Designing a minibinder against Arabidopsis sterol carrier protein 2

The target was sterol carrier protein 2 from Arabidopsis thaliana.

Target sequence: MANTQLKSDAIMDMMKEHLSTDAGKEVTEKIGLVYQINIAPKKLGFEEVTYIVDLKKGEVTKGKYEGGKVDATFSFKDDDFVKVATGKMNPQMAFIRGAMKIKGSLSAAQKFTPDIFPKPSKL

Starting binder sequence: SAADLDRILNALVSAFKQYEREVAAVSSSGLSKEEKKRRYREIRVKYLGKIDELMRALEKIDVKPSEREAMRKYLNFFHNNVIKQLKELSDALD

Co-folded model of the target and the binder:
Amino acid sequence: MANTQLKSDAIMDMMKEHLSTDAGKEVTEKIGLVYQINIAPKKLGFEEVTYIVDLKKGEVTKGKYEGGKVDATFSFKDDDFVKVATGKMNPQMAFIRGAMKIKGSLSAAQKFTPDIFPKPSKL
Amino acid sequence: SAADLDRILNALVSAFKQYEREVAAVSSSGLSKEEKKRRYREIRVKYLGKIDELMRALEKIDVKPSEREAMRKYLNFFHNNVIKQLKELSDALD
């Protein structure tokens, strides 16, 4: 496996920082769910990197969730995740285009809103 | 059931991919303005019809109310997107 750096890595770092702010704590309290996000460098299902966005604790970590079952799992190509995180494509459009795949609770998945990300001007 | 919901999800994604392909084919064609407008109206009828089918199927399957409502929101999003996009494309020909 080549050492692949994802554009999404920077976004995940910024999300981690965002979740520590007052706005991020409000989002964590409002949503209160745990998401897994799988990011593929080029093709879904290949060489995916797994992130956990824990909106119960306000934490973003790389790797498998150790706390049991996540509420929903999203899978993206790196470029598509960047579009969603920067507001270029909303999650509903990403889903119906197949750019975002969902496993788990659809109702939990629909709480995955732009508020989870810092404002686009910081990206 | 969960399997029935997955079937509707797959059908929705498939339908949207086909919709986008058909729209792109009309938009990139050498057809006259009036013929493109006619084709956009035909696409609208076809895909709103498919969305209506999926809505009816959704109301008949056995799933939790919260999952049904979540799926309904995706179908409504597709529906509204078809109306808005085709209107914009048709208006842009004028």

Every structure and every effect on binding described here came from a computational prediction, and none was measured.

The first candidate carried Leu12Ile, in helix 1 of the binder, and its binding was expected to increase relative to the starting design. Leucine had packed against target Ile96 and isoleucine did the same, while the contact between binder Met71 and target Leu106 faded. The two side chains are equal in size, but isoleucine branches closer to the backbone, so the gain may have come from a better fit of shape. This candidate became the running best.

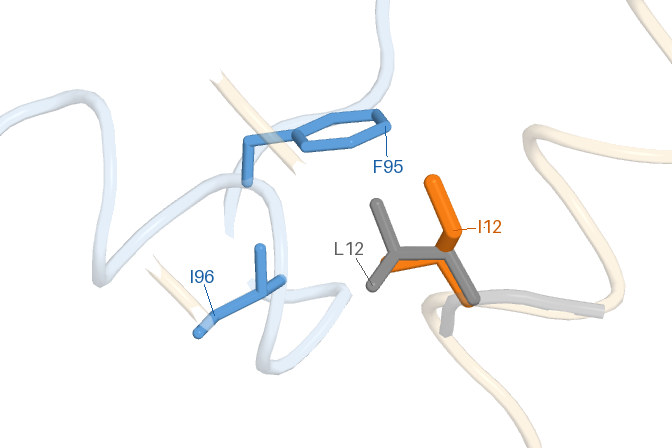
Leu12Ile beside target Phe95 and Ile96, with the old side chain in gray, the new one in orange and the target's residues in blue. In every panel, a dashed line is a polar contact in that particular model; only those that persist from model to model count as bonds in the text.

The predicted effect of Phe77Leu, in helix 3, was a large reduction in binding against the running best. Phenylalanine had lain across target Asn90, Gln92, Met93 and Ile96, and with leucine the binder could not be placed reliably. A broad, flat ring probably covered this patch in a way that a smaller, branched side chain could not. Phe77 was kept.

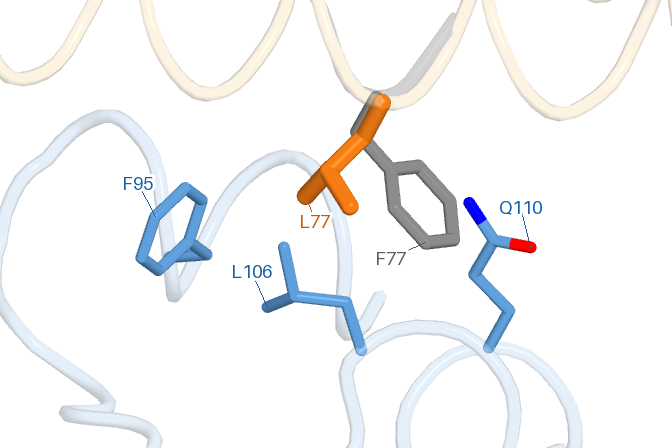
Phe77Leu, with the old binder laid onto the new pose and target Phe95, Leu106 and Gln110 drawn.

Met71Ala, also in helix 3, was assessed next, and the computed verdict was strongly detrimental. Methionine had only grazed target Leu106, yet trimming it to a methyl group left no dependable model of the complex. So faint a contact did not explain so large a loss. The mutation was set aside.

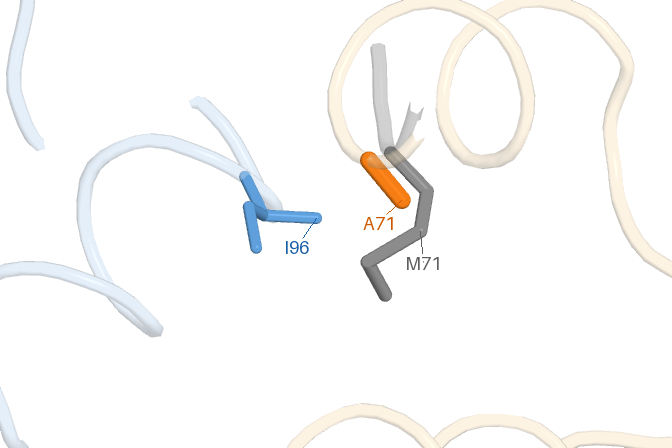
Met71Ala and target Ile96, with the old binder superposed on the new pose.

Under Phe16Met, in helix 1, modelled binding was much worse. The ring had rested on target Met93, Ile96 and Arg97, and without it the binder's position became uncertain. Methionine is also hydrophobic, but it is narrow and flexible, and it likely offered these helical target residues a less defined surface.

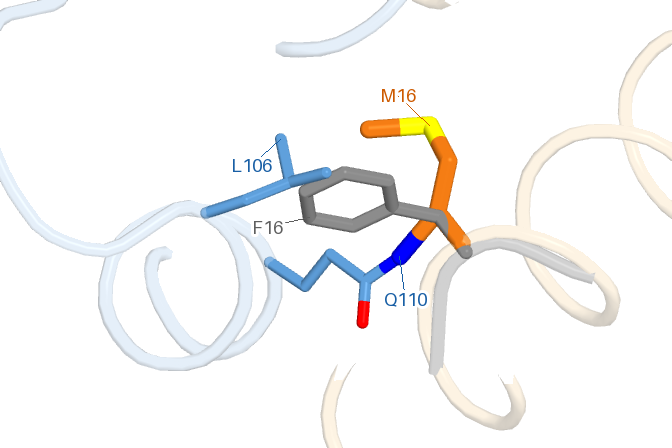
Phe16Met with target Leu106 and Gln110, the old binder overlaid on the new pose.

For Ile12Val, predicted affinity showed a steep decline from the running best. Isoleucine had met target Ile96, whereas the valine variant had no convincing docked arrangement. Valine keeps the early branch but is one carbon smaller. Taken with the leucine result, this suggested that branching alone was insufficient and that position 12 needed reach as well.

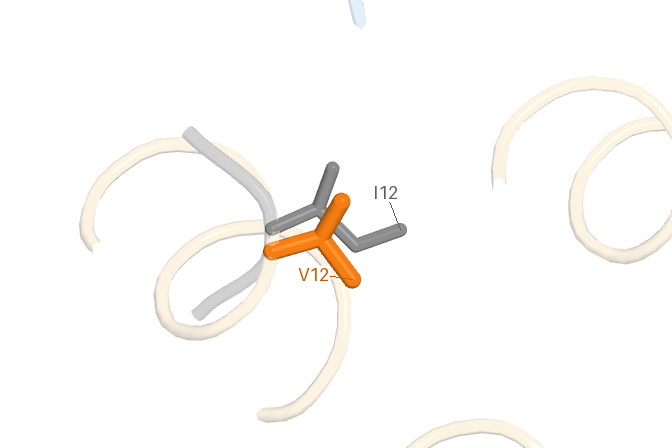
Ile12Val, with the old binder laid onto the new pose and no target residue near enough to draw.

Once Phe16Leu was introduced, binding was expected to decrease sharply relative to the running best. The phenylalanine's packing against target Met93, Ile96 and Arg97 gave way to a complex too uncertain to interpret. Two different nonaromatic replacements had now fared poorly, which implied that the size or flatness of the ring mattered beyond its hydrophobicity.

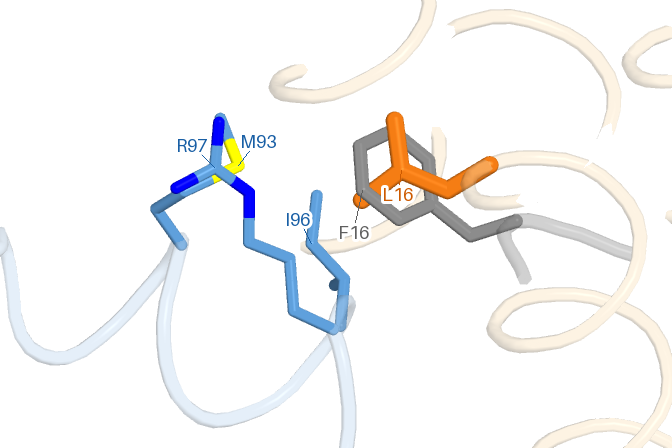
Phe16Leu beside target Met93, Ile96 and Arg97.

The computed effect of Glu20Arg, in helix 1, was a severe reduction in binding. Glutamate had formed a salt bridge with target Arg97, and the arginine variant yielded no trustworthy placement. Reversing the charge would remove that attraction and bring two positive groups together, a plausible reason for the loss.

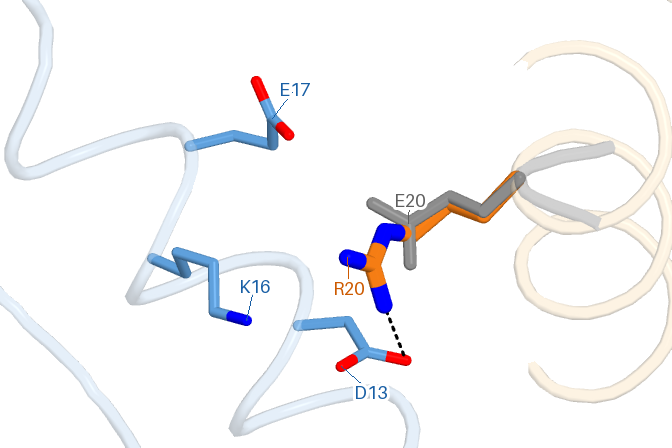
Glu20Arg with target Asp13, Lys16 and Glu17, the old binder superposed on the new pose.

Asp6Arg, near the start of helix 1, was evaluated and predicted to be beneficial. Aspartate had made no consistent contact with the target, while the longer arginine just reached target Lys103. Both arginine and lysine are positive, so this was no salt bridge, and the light touch did little to explain the gain. Arginine's length and hydrogen bond donors may have suited the nearby target backbone. The running best now carried Leu12Ile and Asp6Arg.

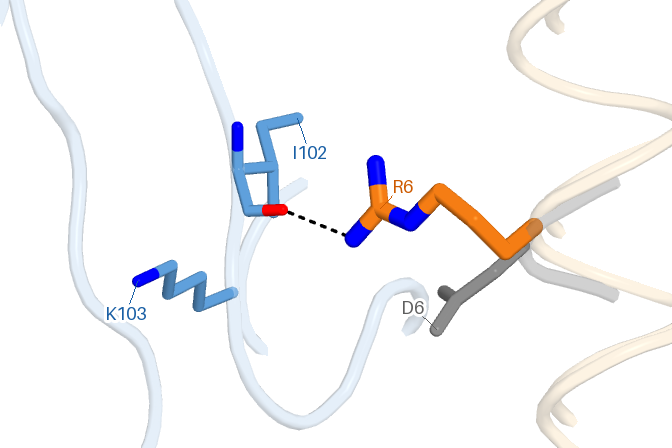
Asp6Arg beside target Ile102 and Lys103.

Under Val13Leu, in helix 1, predicted binding was far worse than for this new running best. Valine had sat against target Ile96, and with leucine no reliable bound arrangement emerged. The space may have been too tight for an extra carbon, or shaped for valine's compact branch. Adding hydrophobic bulk need not improve a hydrophobic contact.

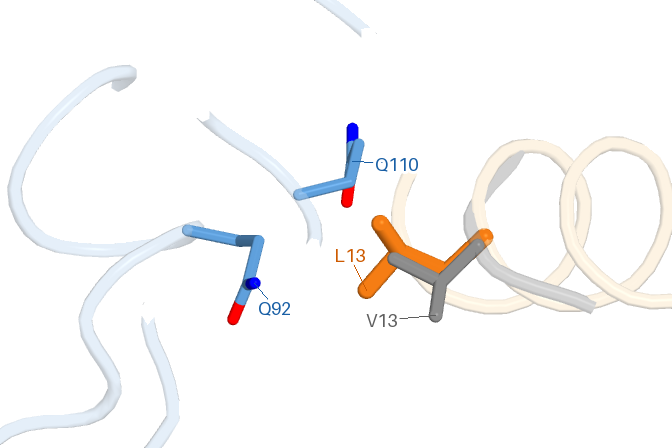
Val13Leu, with the old binder overlaid on the new pose and target Gln92 and Gln110 drawn.

Phe77Leu was tried again, now alongside Arg6, and computed affinity fell far below that of the running best. The ring had covered target Gln92, Met93 and Ile96, and its replacement again left the docking unresolved. Whatever Arg6 contributed on helix 1 apparently could not make up for this aromatic residue on helix 3.

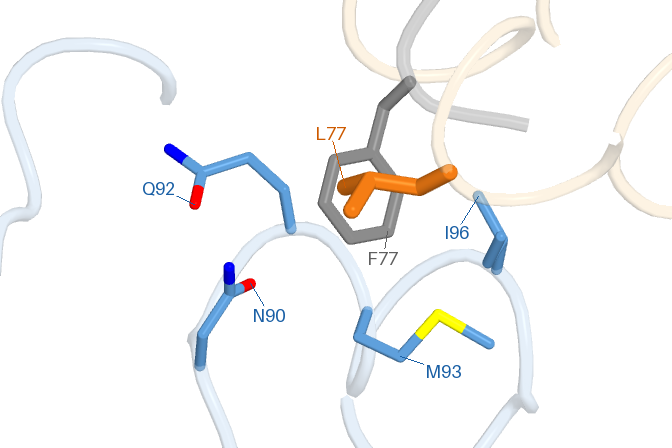
Phe77Leu beside target Asn90, Gln92, Met93 and Ile96.

When Phe16Met was repeated in the Arg6 background, binding was expected to drop steeply. Phenylalanine had still been in contact with target Met93, Ile96 and Arg97, and the methionine variant again lacked a credible pose. The same result in two backgrounds strengthened the inference that a flexible chain was a poor substitute for the ring.

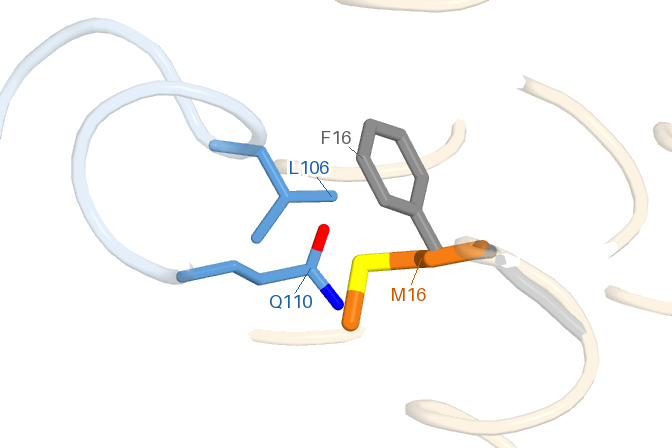
Phe16Met, with the old binder laid onto the new pose and target Leu106 and Gln110 drawn.

The modelled effect of Phe16Leu, judged against the same running best, was a large reduction in binding. The complex was too poorly defined to show whether leucine kept any of the ring's contacts with target Met93, Ile96 and Arg97. Leucine is shorter and lacks a flat face, so it probably could not span them. Phe16 stayed.

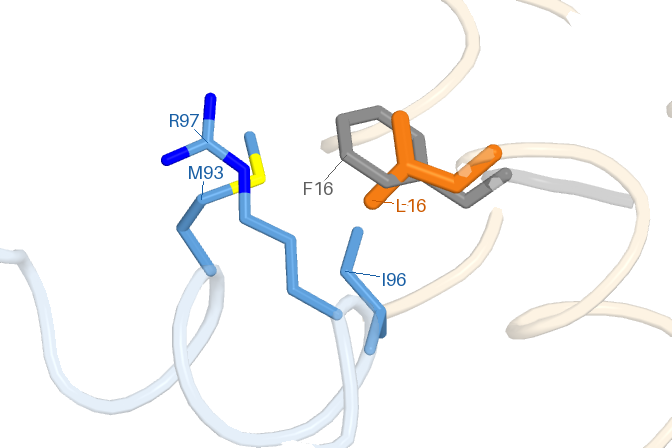
Phe16Leu shown with Met93, Ile96 and Arg97 of the target.

For Glu67Val, in helix 3, the predicted verdict was heavily detrimental. Glutamate had made hydrogen bonds to target Ser105 and Ser107 and to the backbone of Leu106 and Ser107, while also packing against Ser105 and Leu106. With valine the binder had no well-defined position. The target passes from a loop into a helix here, and a carboxylate suits the serine hydroxyls and exposed backbone amides of such a spot. Valine's side chain cannot accept hydrogen bonds, so it likely removed a polar anchor.

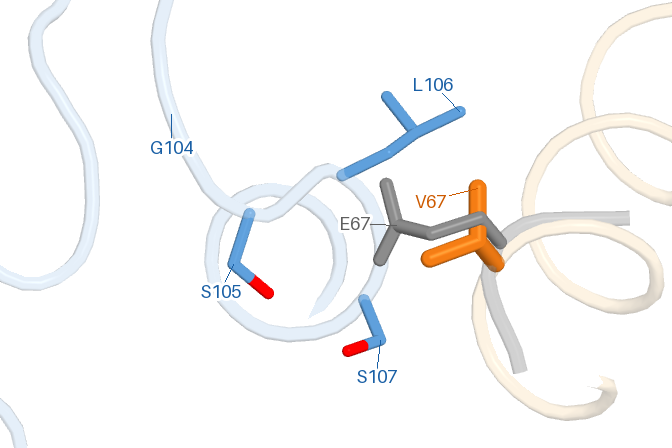
Glu67Val beside target Gly104, Ser105, Leu106 and Ser107.

Under Val13Lys, computed binding was worse. Valine had touched target Ile96, whereas lysine lay against target Phe95. Binder Phe78 picked up a contact with Ile96, but binder Leu5, Ile12 and Glu67 lost their packing against target Leu106, Ile96 and Ser105, respectively. These changes suggested that the binder had shifted to accommodate a long, charged side chain. As with leucine, a residue larger than valine seemed to fit poorly.

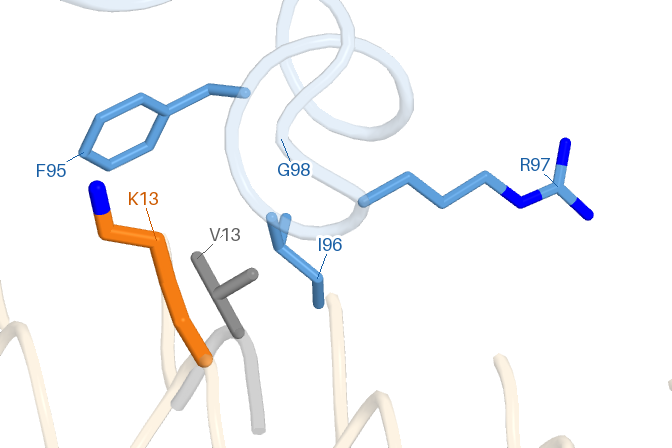
Val13Lys beside target Phe95, Ile96, Arg97 and Gly98.

With Tyr74Leu, in helix 3, predicted affinity showed a large decline from the running best. Tyrosine had contacted target Gln92, Phe95 and Gln110. Leucine kept Phe95 and added Ile96, but reached neither glutamine. Elsewhere, binder Phe78 gained target Ile96 as binder Ile12 lost it, and binder Leu5 and Leu9 came away from target Leu106. Tyrosine's long ring and polar tip probably matched this partly polar surface better and helped keep helix 1 seated.

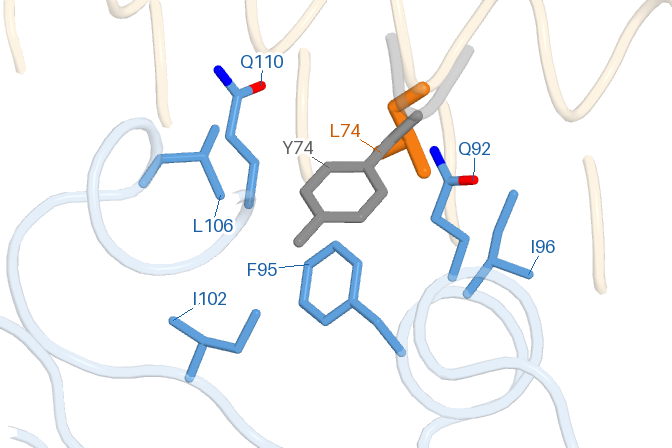
Tyr74Leu among target Gln92, Phe95, Ile96, Ile102, Leu106 and Gln110.

With Glu20Asp in place, binding was expected to decrease relative to the running best. The salt bridge to target Arg97 disappeared, and aspartate found no steady partner. Binder Phe16 also lost target Met93, although binder Ala70 and Tyr74 gained packing against target Gln110 and Ile102, respectively. Aspartate keeps the charge but is one methylene shorter, so it presumably fell short of Arg97. The penalty was milder than that seen earlier for reversing the charge.

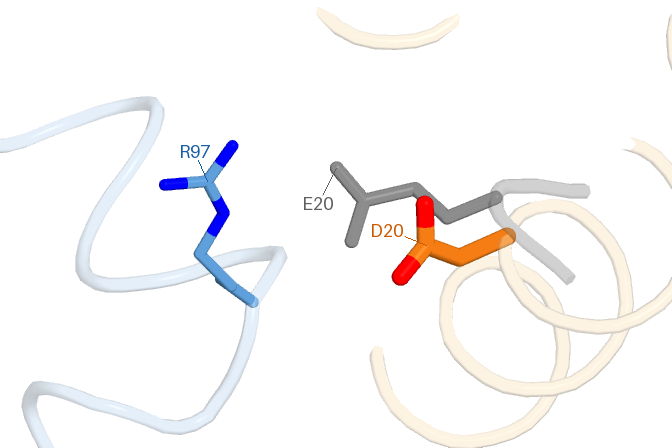
Glu20Asp shown with target Arg97.

The predicted effect of Lys17Asp, in helix 1, was a large reduction in binding. Lysine had only brushed target Arg97, yet the aspartate variant could not be docked with any certainty. The contacts did not account for this, since an acid near arginine might have seemed attractive. Aspartate is a poor helix former and would sit about one turn from binder Glu20, so it may have unsettled the binder's own helix.

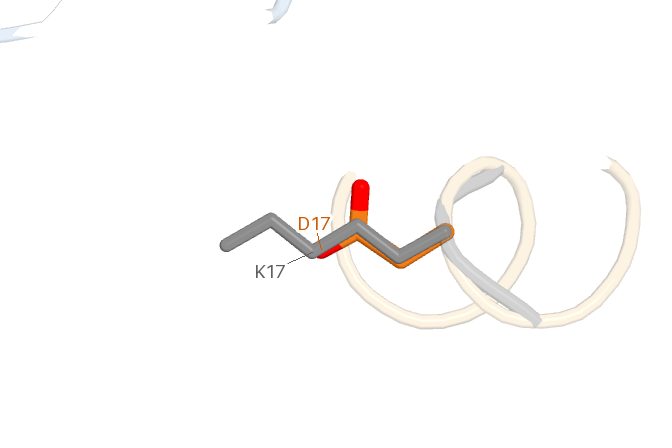
Lys17Asp, with the old binder superposed on the new pose and no target residue close enough to show.

Tyr74Ser was assessed, and it was computed to be strongly detrimental. Of the tyrosine's packing partners, target Gln92, Phe95 and Gln110, serine retained only Phe95. Binder Ala70 gained packing against Gln110, but binder Glu67 lost its hydrogen bond and packing with target Ser105, along with its bond to the backbone of target Leu106. Neither a small hydroxyl-bearing residue nor the hydrophobic leucine had replaced tyrosine, which pointed to a need for the large ring.

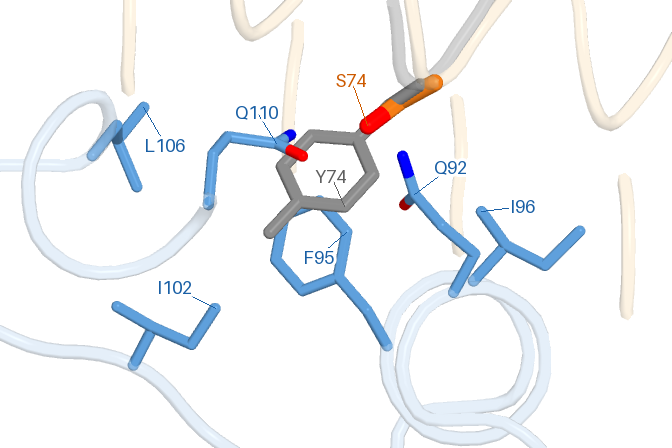
Tyr74Ser among target Gln92, Phe95, Ile96, Ile102, Leu106 and Gln110.

Under Met71Ala, this time made in the presence of Arg6, predicted binding was far better. Alanine, like methionine, made only glancing contact with target Leu106. However, binder Tyr74 gained packing against target Ile96 and Leu106, while binder Leu5 lost Leu106. Removing bulk one turn from the tyrosine may have let its ring settle closer. That could not be the whole explanation, because the same mutation had fared very badly in a binder that differed only by having Asp6. Perhaps Arg6 steadied the complex enough for the extra room to become useful. The mutation was kept.

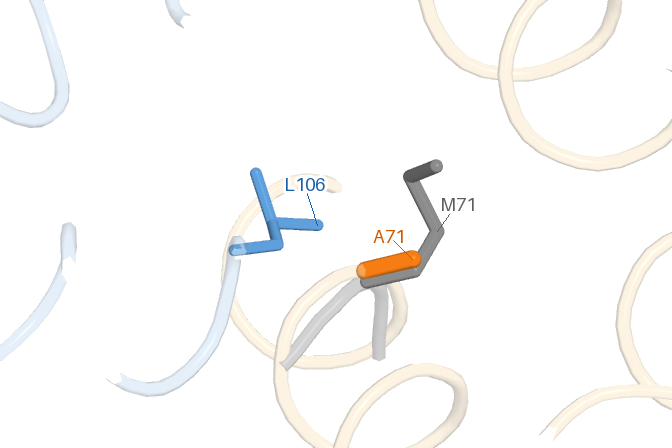
Met71Ala beside target Leu106.

The best design overall combined Asp6Arg, Leu12Ile and Met71Ala. It was predicted to bind far better than the starting design, and its interface was modelled with confidence.

Final binder sequence: SAADLRRILNAIVSAFKQYEREVAAVSSSGLSKEEKKRRYREIRVKYLGKIDELMRALEKIDVKPSEREAARKYLNFFHNNVIKQLKELSDALD

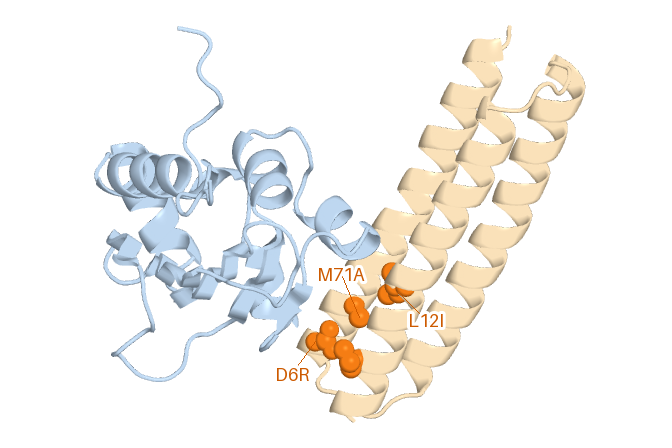
The whole final complex, with the target in pale blue, the binder in pale orange and the side chains that differ from the start as orange spheres.

The predictions favored a binder that covered target Met93, Phe95, Ile96 and Leu106 with closely fitted hydrophobic side chains from helices 1 and 3. Aromatic residues appeared to carry much of this interface. Binder Phe16 lay on target Met93, Ile96 and Arg97, binder Phe77 on target Asn90, Gln92, Met93 and Ile96, and binder Tyr74 on target Gln92, Phe95, Ile96, Leu106 and Gln110. Beside target Ile96, the preferred residues were isoleucine at binder position 12 and the compact valine at 13. Binder Leu9, Ala70 and Lys73 also made contacts, but they were never varied, so their preferences remained unknown.

Around that core, the predictions favored polar side chains long enough to reach their partners. These were glutamate at binder position 20 for target Arg97, glutamate at 67 for the hydroxyls and backbone of target Ser105 to Ser107, and arginine at 6, which in the final model made a hydrogen bond to the backbone of target Ile102. Alanine at binder position 71 was favored only together with Arg6. The changes to avoid, as far as these predictions went, were replacing the binder's rings at 16, 74 or 77 with nonaromatic side chains, shrinking Ile12, enlarging Val13, placing aspartate at 17, shortening Glu20 or reversing its charge, and exchanging Glu67 for a nonpolar residue such as valine.